A cysteine on a strand of the target sits in the middle of this binding site, and all three loops of our starting nanobody meet it. The target is an SHSP domain-containing protein from Candidatus Methanomassiliicoccus intestinalis. Every structure and outcome here comes from computation, with nothing measured at the bench.

Here is the target: MMNEYEVDTVQEREQYKIQIKLPGVDAGDIALEATDAGFCISIGDNSQCFILSHSVDVDNSRAAFDGETLYLEMPIKFPIHGKRLNISSGCLDMGEGKHSCV

And here is the starting nanobody: QVQLVESGGGLVQAGDSLRVSCAGSGFTDIIPFAGWFRQAPGKEREFVASINFAGRPFYADSVRGRFTISRDNAESMMYLQMNSLKPEDTAVYYCAALVENGGTYNDPDDYDYWGQGTQVTVSS

A model of the two together, with the target as the first chain:
Amino acid sequence: MMNEYEVDTVQEREQYKIQIKLPGVDAGDIALEATDAGFCISIGDNSQCFILSHSVDVDNSRAAFDGETLYLEMPIKFPIHGKRLNISSGCLDMGEGKHSCV
Amino acid sequence: QVQLVESGGGLVQAGDSLRVSCAGSGFTDIIPFAGWFRQAPGKEREFVASINFAGRPFYADSVRGRFTISRDNAESMMYLQMNSLKPEDTAVYYCAALVENGGTYNDPDDYDYWGQGTQVTVSS
Repeated sequence: MMNEYEVDTVQEREQYKIQIKLPGVDAGDIALEATDAGFCISIGDNSQCFILSHSVDVDNSRAAFDGETLYLEMPIKFPIHGKRLNISSGCLDMGEGKHSCV
Repeated sequence: QVQLVESGGGLVQAGDSLRVSCAGSGFTDIIPFAGWFRQAPGKEREFVASINFAGRPFYADSVRGRFTISRDNAESMMYLQMNSLKPEDTAVYYCAALVENGGTYNDPDDYDYWGQGTQVTVSS
């Protein structure tokens, strides 16, 4: 399917940055809707939806339109970062009075 | 395996209401759109209604104001409430799922999964 809108999504460590090229579109015609799963953009009778791989914080998401490009920043609810886990010797407390020993 | 199963079709009189349902199974992710299409004898399959994952509905002009689409994501169900039915609404009604990002909600070629259809017949 050929999409008239050019959508560019960049995943950073703690947010998505999204750019949507909307040449010739009035700001008042743009409806942008989001859930923690992604976003939909609707212009007139056209609507396209994009599911994101990581859940987003809709309440802290921001959008701005400069007359040609819609910019969307959506923070990731559970940001991806790595850390080294400490390995203790002994048993883990599994709750309910259980202990797990490696 | 994704499956869509329609139910609730039947024979009704003009002016009656009817609700058709679509049960989905086998989906691993939230989908962009779920919708209804219909095909009358000798006609091409046409768009009826669709609903996006944020809950916004879209309707063909021929059914706007008479039909209501709704979706229950927790139960993987989609519904089409059809009011003020007319003989020209007679068709096989298909539910369908659009699973690809950026797809067009009213183009049947963009829908990836289809049910087997349920017959709705409206007599005058």

We number sequentially along each chain, without an antibody scheme. That cysteine is target C49. Against it lie the binder's F33 in CDR1 and N52 and F53 in CDR2, while G102 in CDR3 pairs with its backbone. Each variant makes replacements in the binder and is compared with the parent sequence, the best design so far.

## Variant 1: positions 52, 53 and 56

Changing N to K at position 52, F to V at 53 and R to S at 56 makes predicted binding much weaker. No reliable pose emerges. In the parent, N52 rests on target C40 and C49, F53 spans a patch including T35, F39 and I51, and R56 forms a salt bridge with E33. Valine would cover less surface, and serine cannot supply the charge.

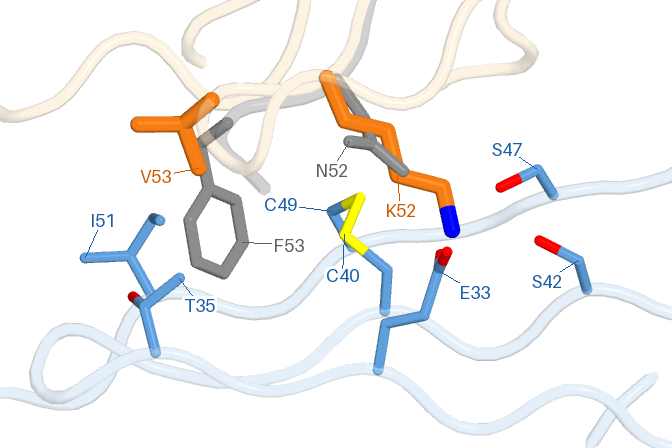
F to V at 53 and N to K at 52, overlaid on the earlier pose, with old side chains gray, new ones orange and target residues, including C40 and C49, blue. The close-ups each come from a single predicted structure, whose polar contacts are dashed; the description keeps to bonds found in a majority of the models.

## Variant 2: positions 33 and 101

Relative to the parent sequence, F to Y at position 33 with N to T at 101 is predicted to bind worse. The binder's F33 lies along target S47 through C49, and its N101 hydrogen-bonds to the backbone of target I51. An added hydroxyl or a branched side chain might disturb these contacts, but the placement is too uncertain to tell.

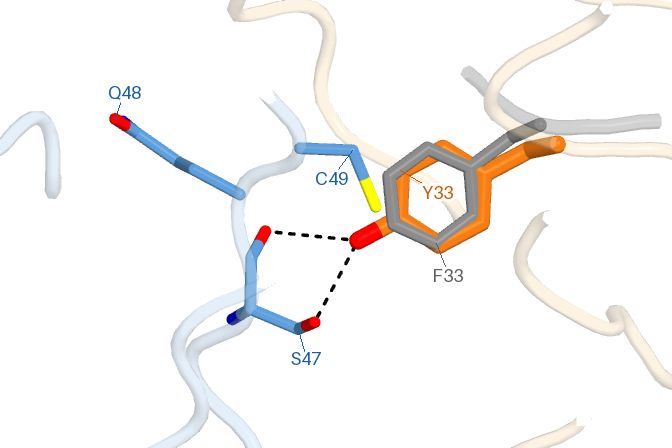
F to Y at 33, beside target S47, Q48 and C49.

## Variant 3: positions 53, 102 and 105

Judged against the parent sequence, F to W at position 53, G to S at 102 and Y to E at 105 confer diminished predicted binding. The pose is unresolved. Tryptophan may crowd the patch around target C40, and glutamate brings negative charge to where tyrosine hydrogen-bonds with the backbone of the acidic target residue D45.

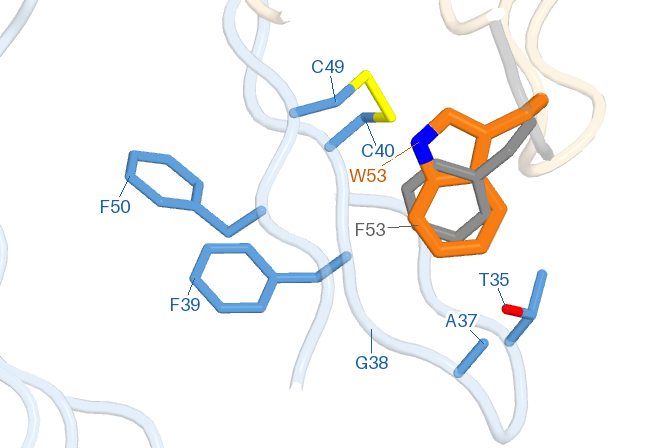
F to W at 53, among target T35, F39, C40 and C49.

## Variant 4: positions 30 and 101

Consider I to S at position 30 with N to S at 101, which tends to worsen modelled binding. The parent's I30 only grazes target A37 and I51, while N101 leans on target F50. Both side chains shrink, but without a dependable pose we cannot say which matters.

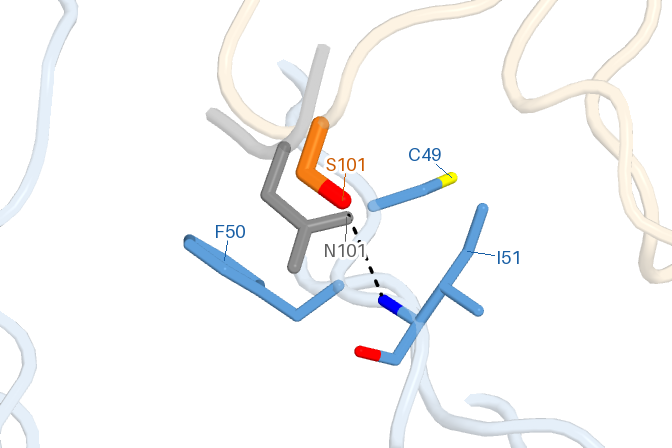
N to S at 101, near target F50 and I51.

## Variant 5: positions 101 and 102

For the binder carrying N to W at position 101 and G to Y at 102, predicted association is strongly disfavored relative to the parent. No clear arrangement is found. The backbone of binder G102 hydrogen-bonds to target Q48 and C49, and two large rings may obstruct that close approach.

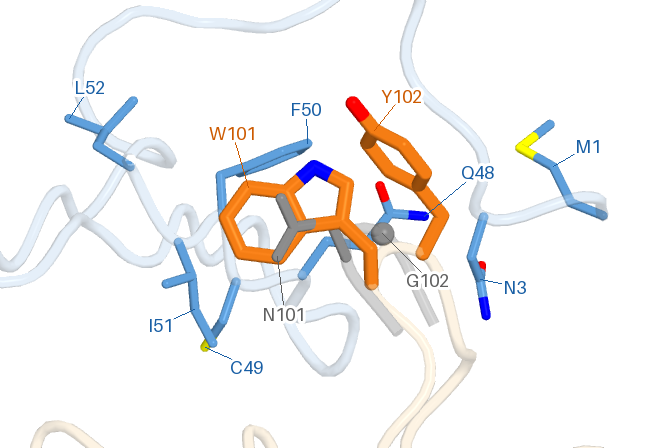
N to W at 101 and G to Y at 102, along target Q48 through L52.

## Variant 6: positions 56 and 102

Versus the parent sequence, R to S at position 56 with G to Q at 102 is predicted to bind far worse. The complex is poorly defined. Serine gives up the salt bridge to target E33, and glutamine adds bulk where the two backbones meet. Either could account for the loss.

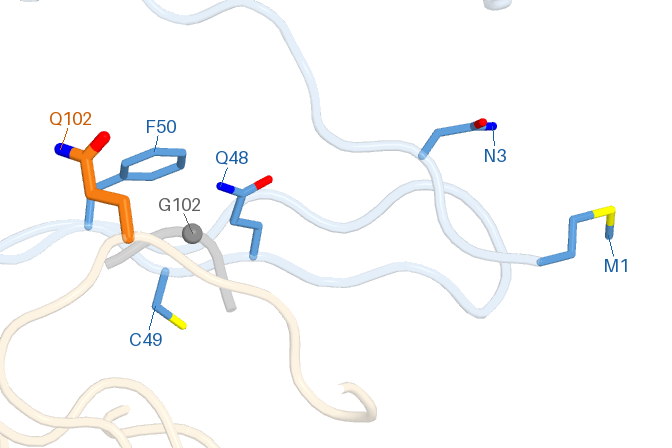
G to Q at 102, beside target Q48, C49 and F50.

## Variant 7: positions 52, 56 and 102

Changing N to S at position 52, R to Y at 56 and G to N at 102 makes computed binding much weaker. Again we have no trustworthy pose. Serine may leave a gap over the target's cysteines, and tyrosine cannot pair charges with target E33. Asparagine often substitutes for glycine in turns, but it still needs room.

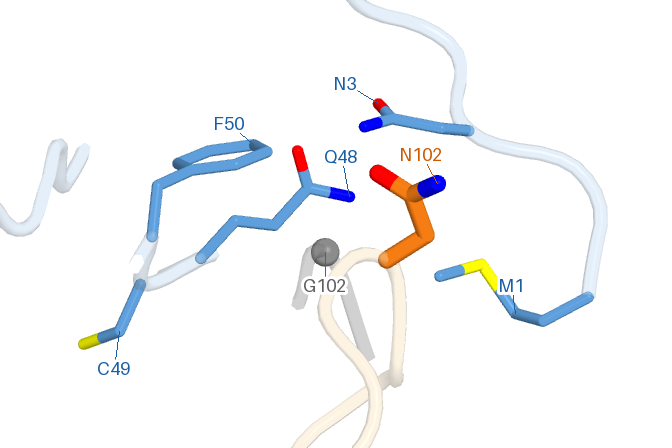
G to N at 102, superimposed on the earlier pose near target Q48 and C49.

## Variant 8: positions 58, 105 and 110

Relative to the parent sequence, F to P at position 58, Y to F at 105 and D to N at 110 are expected to bind far worse. The docking is uncertain. Proline removes the ring that rests on target S47 and may distort the binder's strand. Phenylalanine lacks the hydroxyl that bonds to target D45, while binder D110 has no lasting contact to lose.

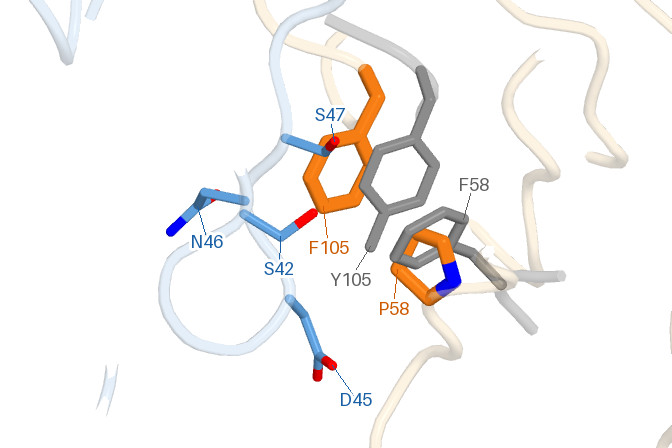
Y to F at 105 and F to P at 58, around target S42, D45 and S47.

## Variant 9: positions 53, 58 and 101

Judged against the parent sequence, F to Y at position 53, F to L at 58 and N to Y at 101 confer greatly diminished predicted binding. No convincing pose results. A hydroxyl may be unwelcome against target F39 and C40, though the contacts with target S47 and I51 are also at risk.

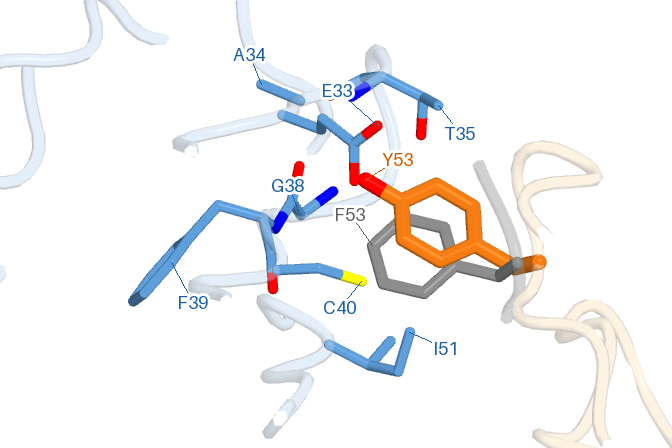
F to Y at 53, placed on the earlier pose near target T35, F39 and C40.

## Variant 10: positions 52 and 101

Consider N to L at position 52 with N to S at 101, which tends to worsen modelled binding sharply. Leucine might seem a natural partner for target C40 and C49, but it lacks asparagine's flat, polar tip. With the pose unsettled and the contact at target F50 also altered, that explanation stays tentative.

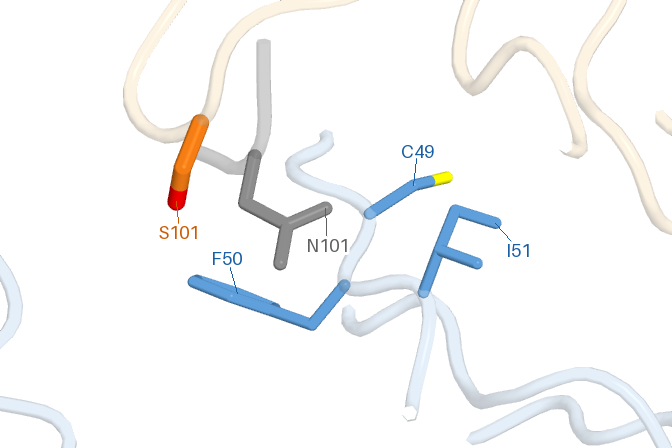
N to S at 101, laid over the earlier pose beside target F50 and I51.

## Variant 11: positions 103 and 105

For the binder carrying G to L at position 103 and Y to N at 105, predicted association is favored over the parent. Glycine only brushes the target, whereas leucine settles against target M2 and Q48. Asparagine trades tyrosine's contacts along target D45 through S47 for one with M2.

Between them, binder T104 gains a backbone hydrogen bond with target S47, although the bonds from N101 to target I51 and G102 to target Q48 drop out. CDR3 seems to reseat itself. Both replacements go into the parent sequence.

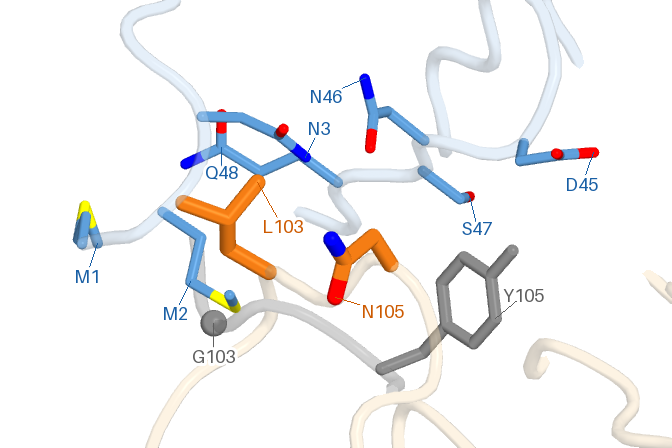
G to L at 103 and Y to N at 105, near target M2, S47 and Q48.

## Variant 12: positions 53, 103 and 107

Versus this new parent, F to S at position 53, L to F at 103 and D to I at 107 are expected to bind far worse. The binder finds no definite placement. Binder D107 has no regular partner, so likelier causes are stripping the ring from the patch around target C40 or crowding target M2 and Q48.

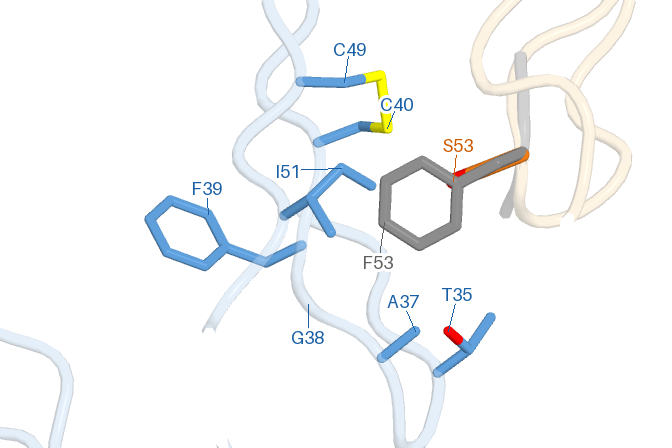
F to S at 53, mapped onto the earlier pose among target F39, C40 and I51.

## Variant 13: positions 30 and 54

Changing I to R at position 30 and A to I at 54 makes predicted binding stronger. Arginine keeps the contact with target I51 and adds a hydrogen bond to the backbone of L52. Alanine reaches only target E33, while isoleucine also covers A34, T35 and C40, plausibly filling spare room beside binder F53. Either may help, and we carry both forward.

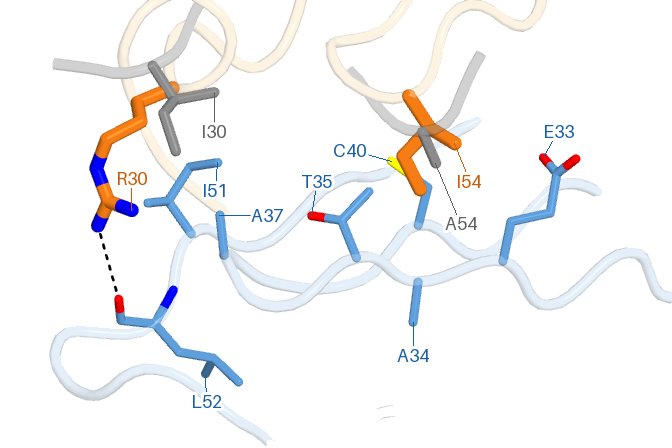
A to I at 54 and I to R at 30, with target E33, T35, C40, I51 and L52.

## Variant 14: positions 52 and 105

Relative to the parent sequence, N to W at position 52 with N to H at 105 is predicted to bind far worse. In this parent, N105 hydrogen-bonds to the backbone of target D45 and S47, which histidine scarcely reaches. Tryptophan keeps both target cysteines and extends to S47, but binder F33 and F58 lose that residue, suggesting that the large ring displaces its neighbors.

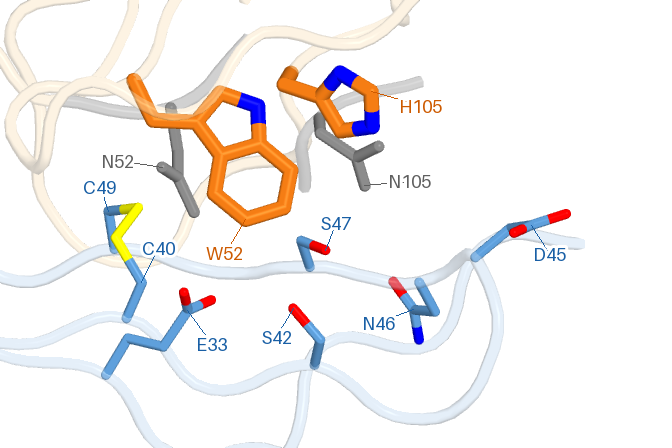
N to W at 52 and N to H at 105, near target C40, D45, S47 and C49.

## Variant 15: positions 58 and 102

Judged against the parent sequence, F to L at position 58 with G to L at 102 confers greatly diminished computed binding. Of target S42, D45 and S47, leucine 58 keeps only D45. At 102, the backbone bonds to target Q48 and C49 disappear, and binder N105 loses bonds too. A side chain here may pry CDR3 off the target strand.

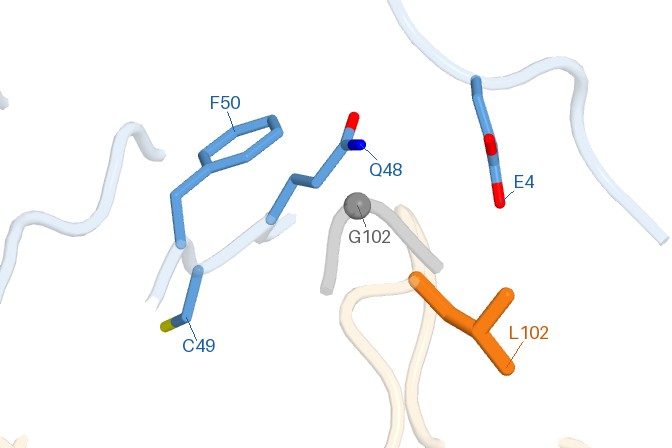
G to L at 102, beside target E4, Q48 and C49.

## Variant 16: positions 52, 56 and 101

Consider N to Q at position 52, R to H at 56 and N to Y at 101, which tend to worsen predicted binding severely. The pose is indeterminate. Glutamine may be too long for the space over the target's cysteines, and mostly neutral histidine is a poor stand-in for arginine opposite target E33. Tyrosine could crowd target F50.

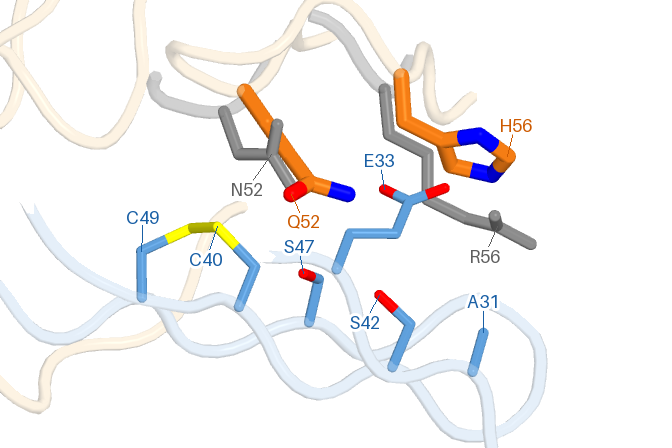
N to Q at 52 and R to H at 56, near target E33, C40 and C49.

## Variant 17: positions 52 and 54

For the binder carrying N to K at position 52 and I to V at 54, modelled association is heavily disfavored relative to the parent. Valine retains all of isoleucine's partners. Lysine keeps the cysteines, hydrogen-bonds to target S42 and forms a salt bridge with E33, but binder R56 loses its own bridge there. The two positive residues may compete, so a new salt bridge need not be a gain.

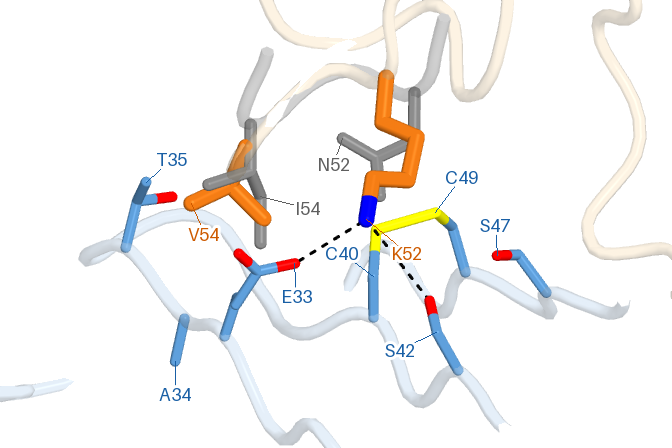
I to V at 54 and N to K at 52, around target E33, C40 and S42.

## Variant 18: positions 101 and 105

Versus the parent sequence, N to S at position 101 with N to Y at 105 is predicted to bind about equally well. Serine preserves the hydrogen bond to target I51, which hints that its partner replacements mattered in variants 4 and 10. Tyrosine gives up the bonds to target S47 but keeps one to D45 and reaches M2, perhaps an even trade. The parent stays.

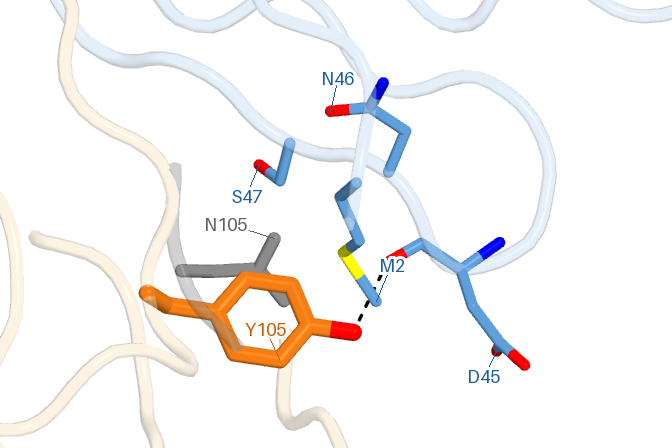
N to Y at 105, among target M2, D45 and S47.

## Variant 19: positions 30, 110 and 112

Changing R to I at position 30, D to N at 110 and D to A at 112 makes predicted binding stronger. The restored isoleucine loses the bond to target L52, N110 merely skims target E4, and A112 has no consistent contact. Binder T104 gains target Q48, but the contacts explain little. Removing two negative charges may suit this acidic target. All three replacements are kept.

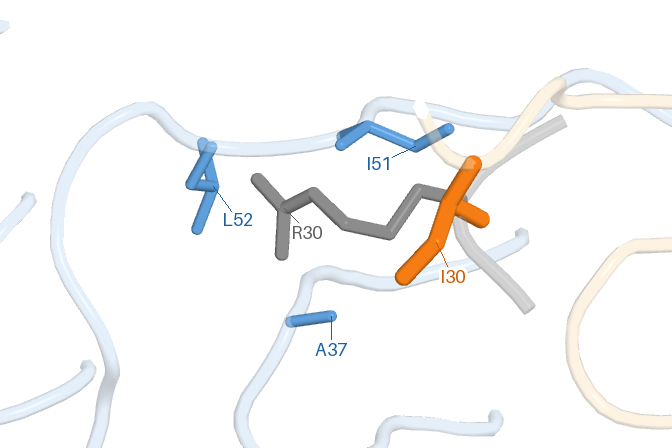
R to I at 30, near target A37, I51 and L52.

## What the target wants

Variant 19 is the best design overall, with a confidently modelled interface and far better predicted binding than the start: QVQLVESGGGLVQAGDSLRVSCAGSGFTDIIPFAGWFRQAPGKEREFVASINFIGRPFYADSVRGRFTISRDNAESMMYLQMNSLKPEDTAVYYCAALVENGLTNNDPDNYAYWGQGTQVTVSS

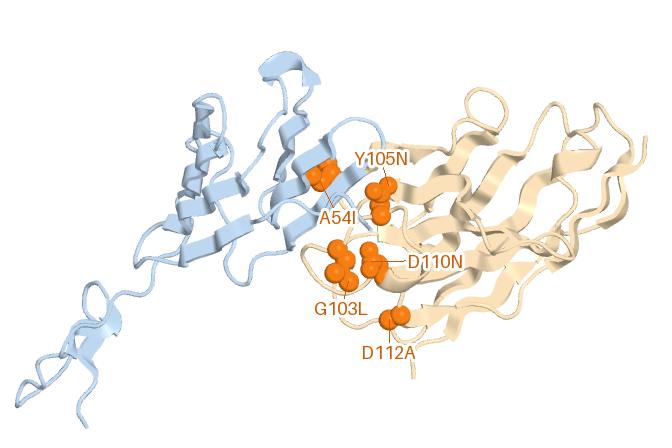
The final complex, with the target pale blue, the binder pale orange and side chains that differ from the start as orange spheres.

Because replacements always come in groups, our preferences at single positions are inferences. The predictions favor a compact CDR2 surface over target C40 and C49: a small polar N52, the plain aromatic ring of F53 and a branched hydrophobic I54. Around it, binder R56 supplies positive charge to target E33, while F33 and F58 lay their rings against target S47.

In CDR3, they favor glycine at 102, leaving room for backbone pairing with target C49, and a small hydrogen-bonding residue at 101. Leucine at 103 with asparagine at 105 fares well, though tyrosine at 105 can be accommodated. The combination with neutral residues at 110 and 112 is also favored.

What the predictions argue against is adding any of the tested side chains at 102, placing large rings at 101, losing the charge at 56, or reshaping 52, 53 or 58. Every variant that does so is expected to bind worse than its parent.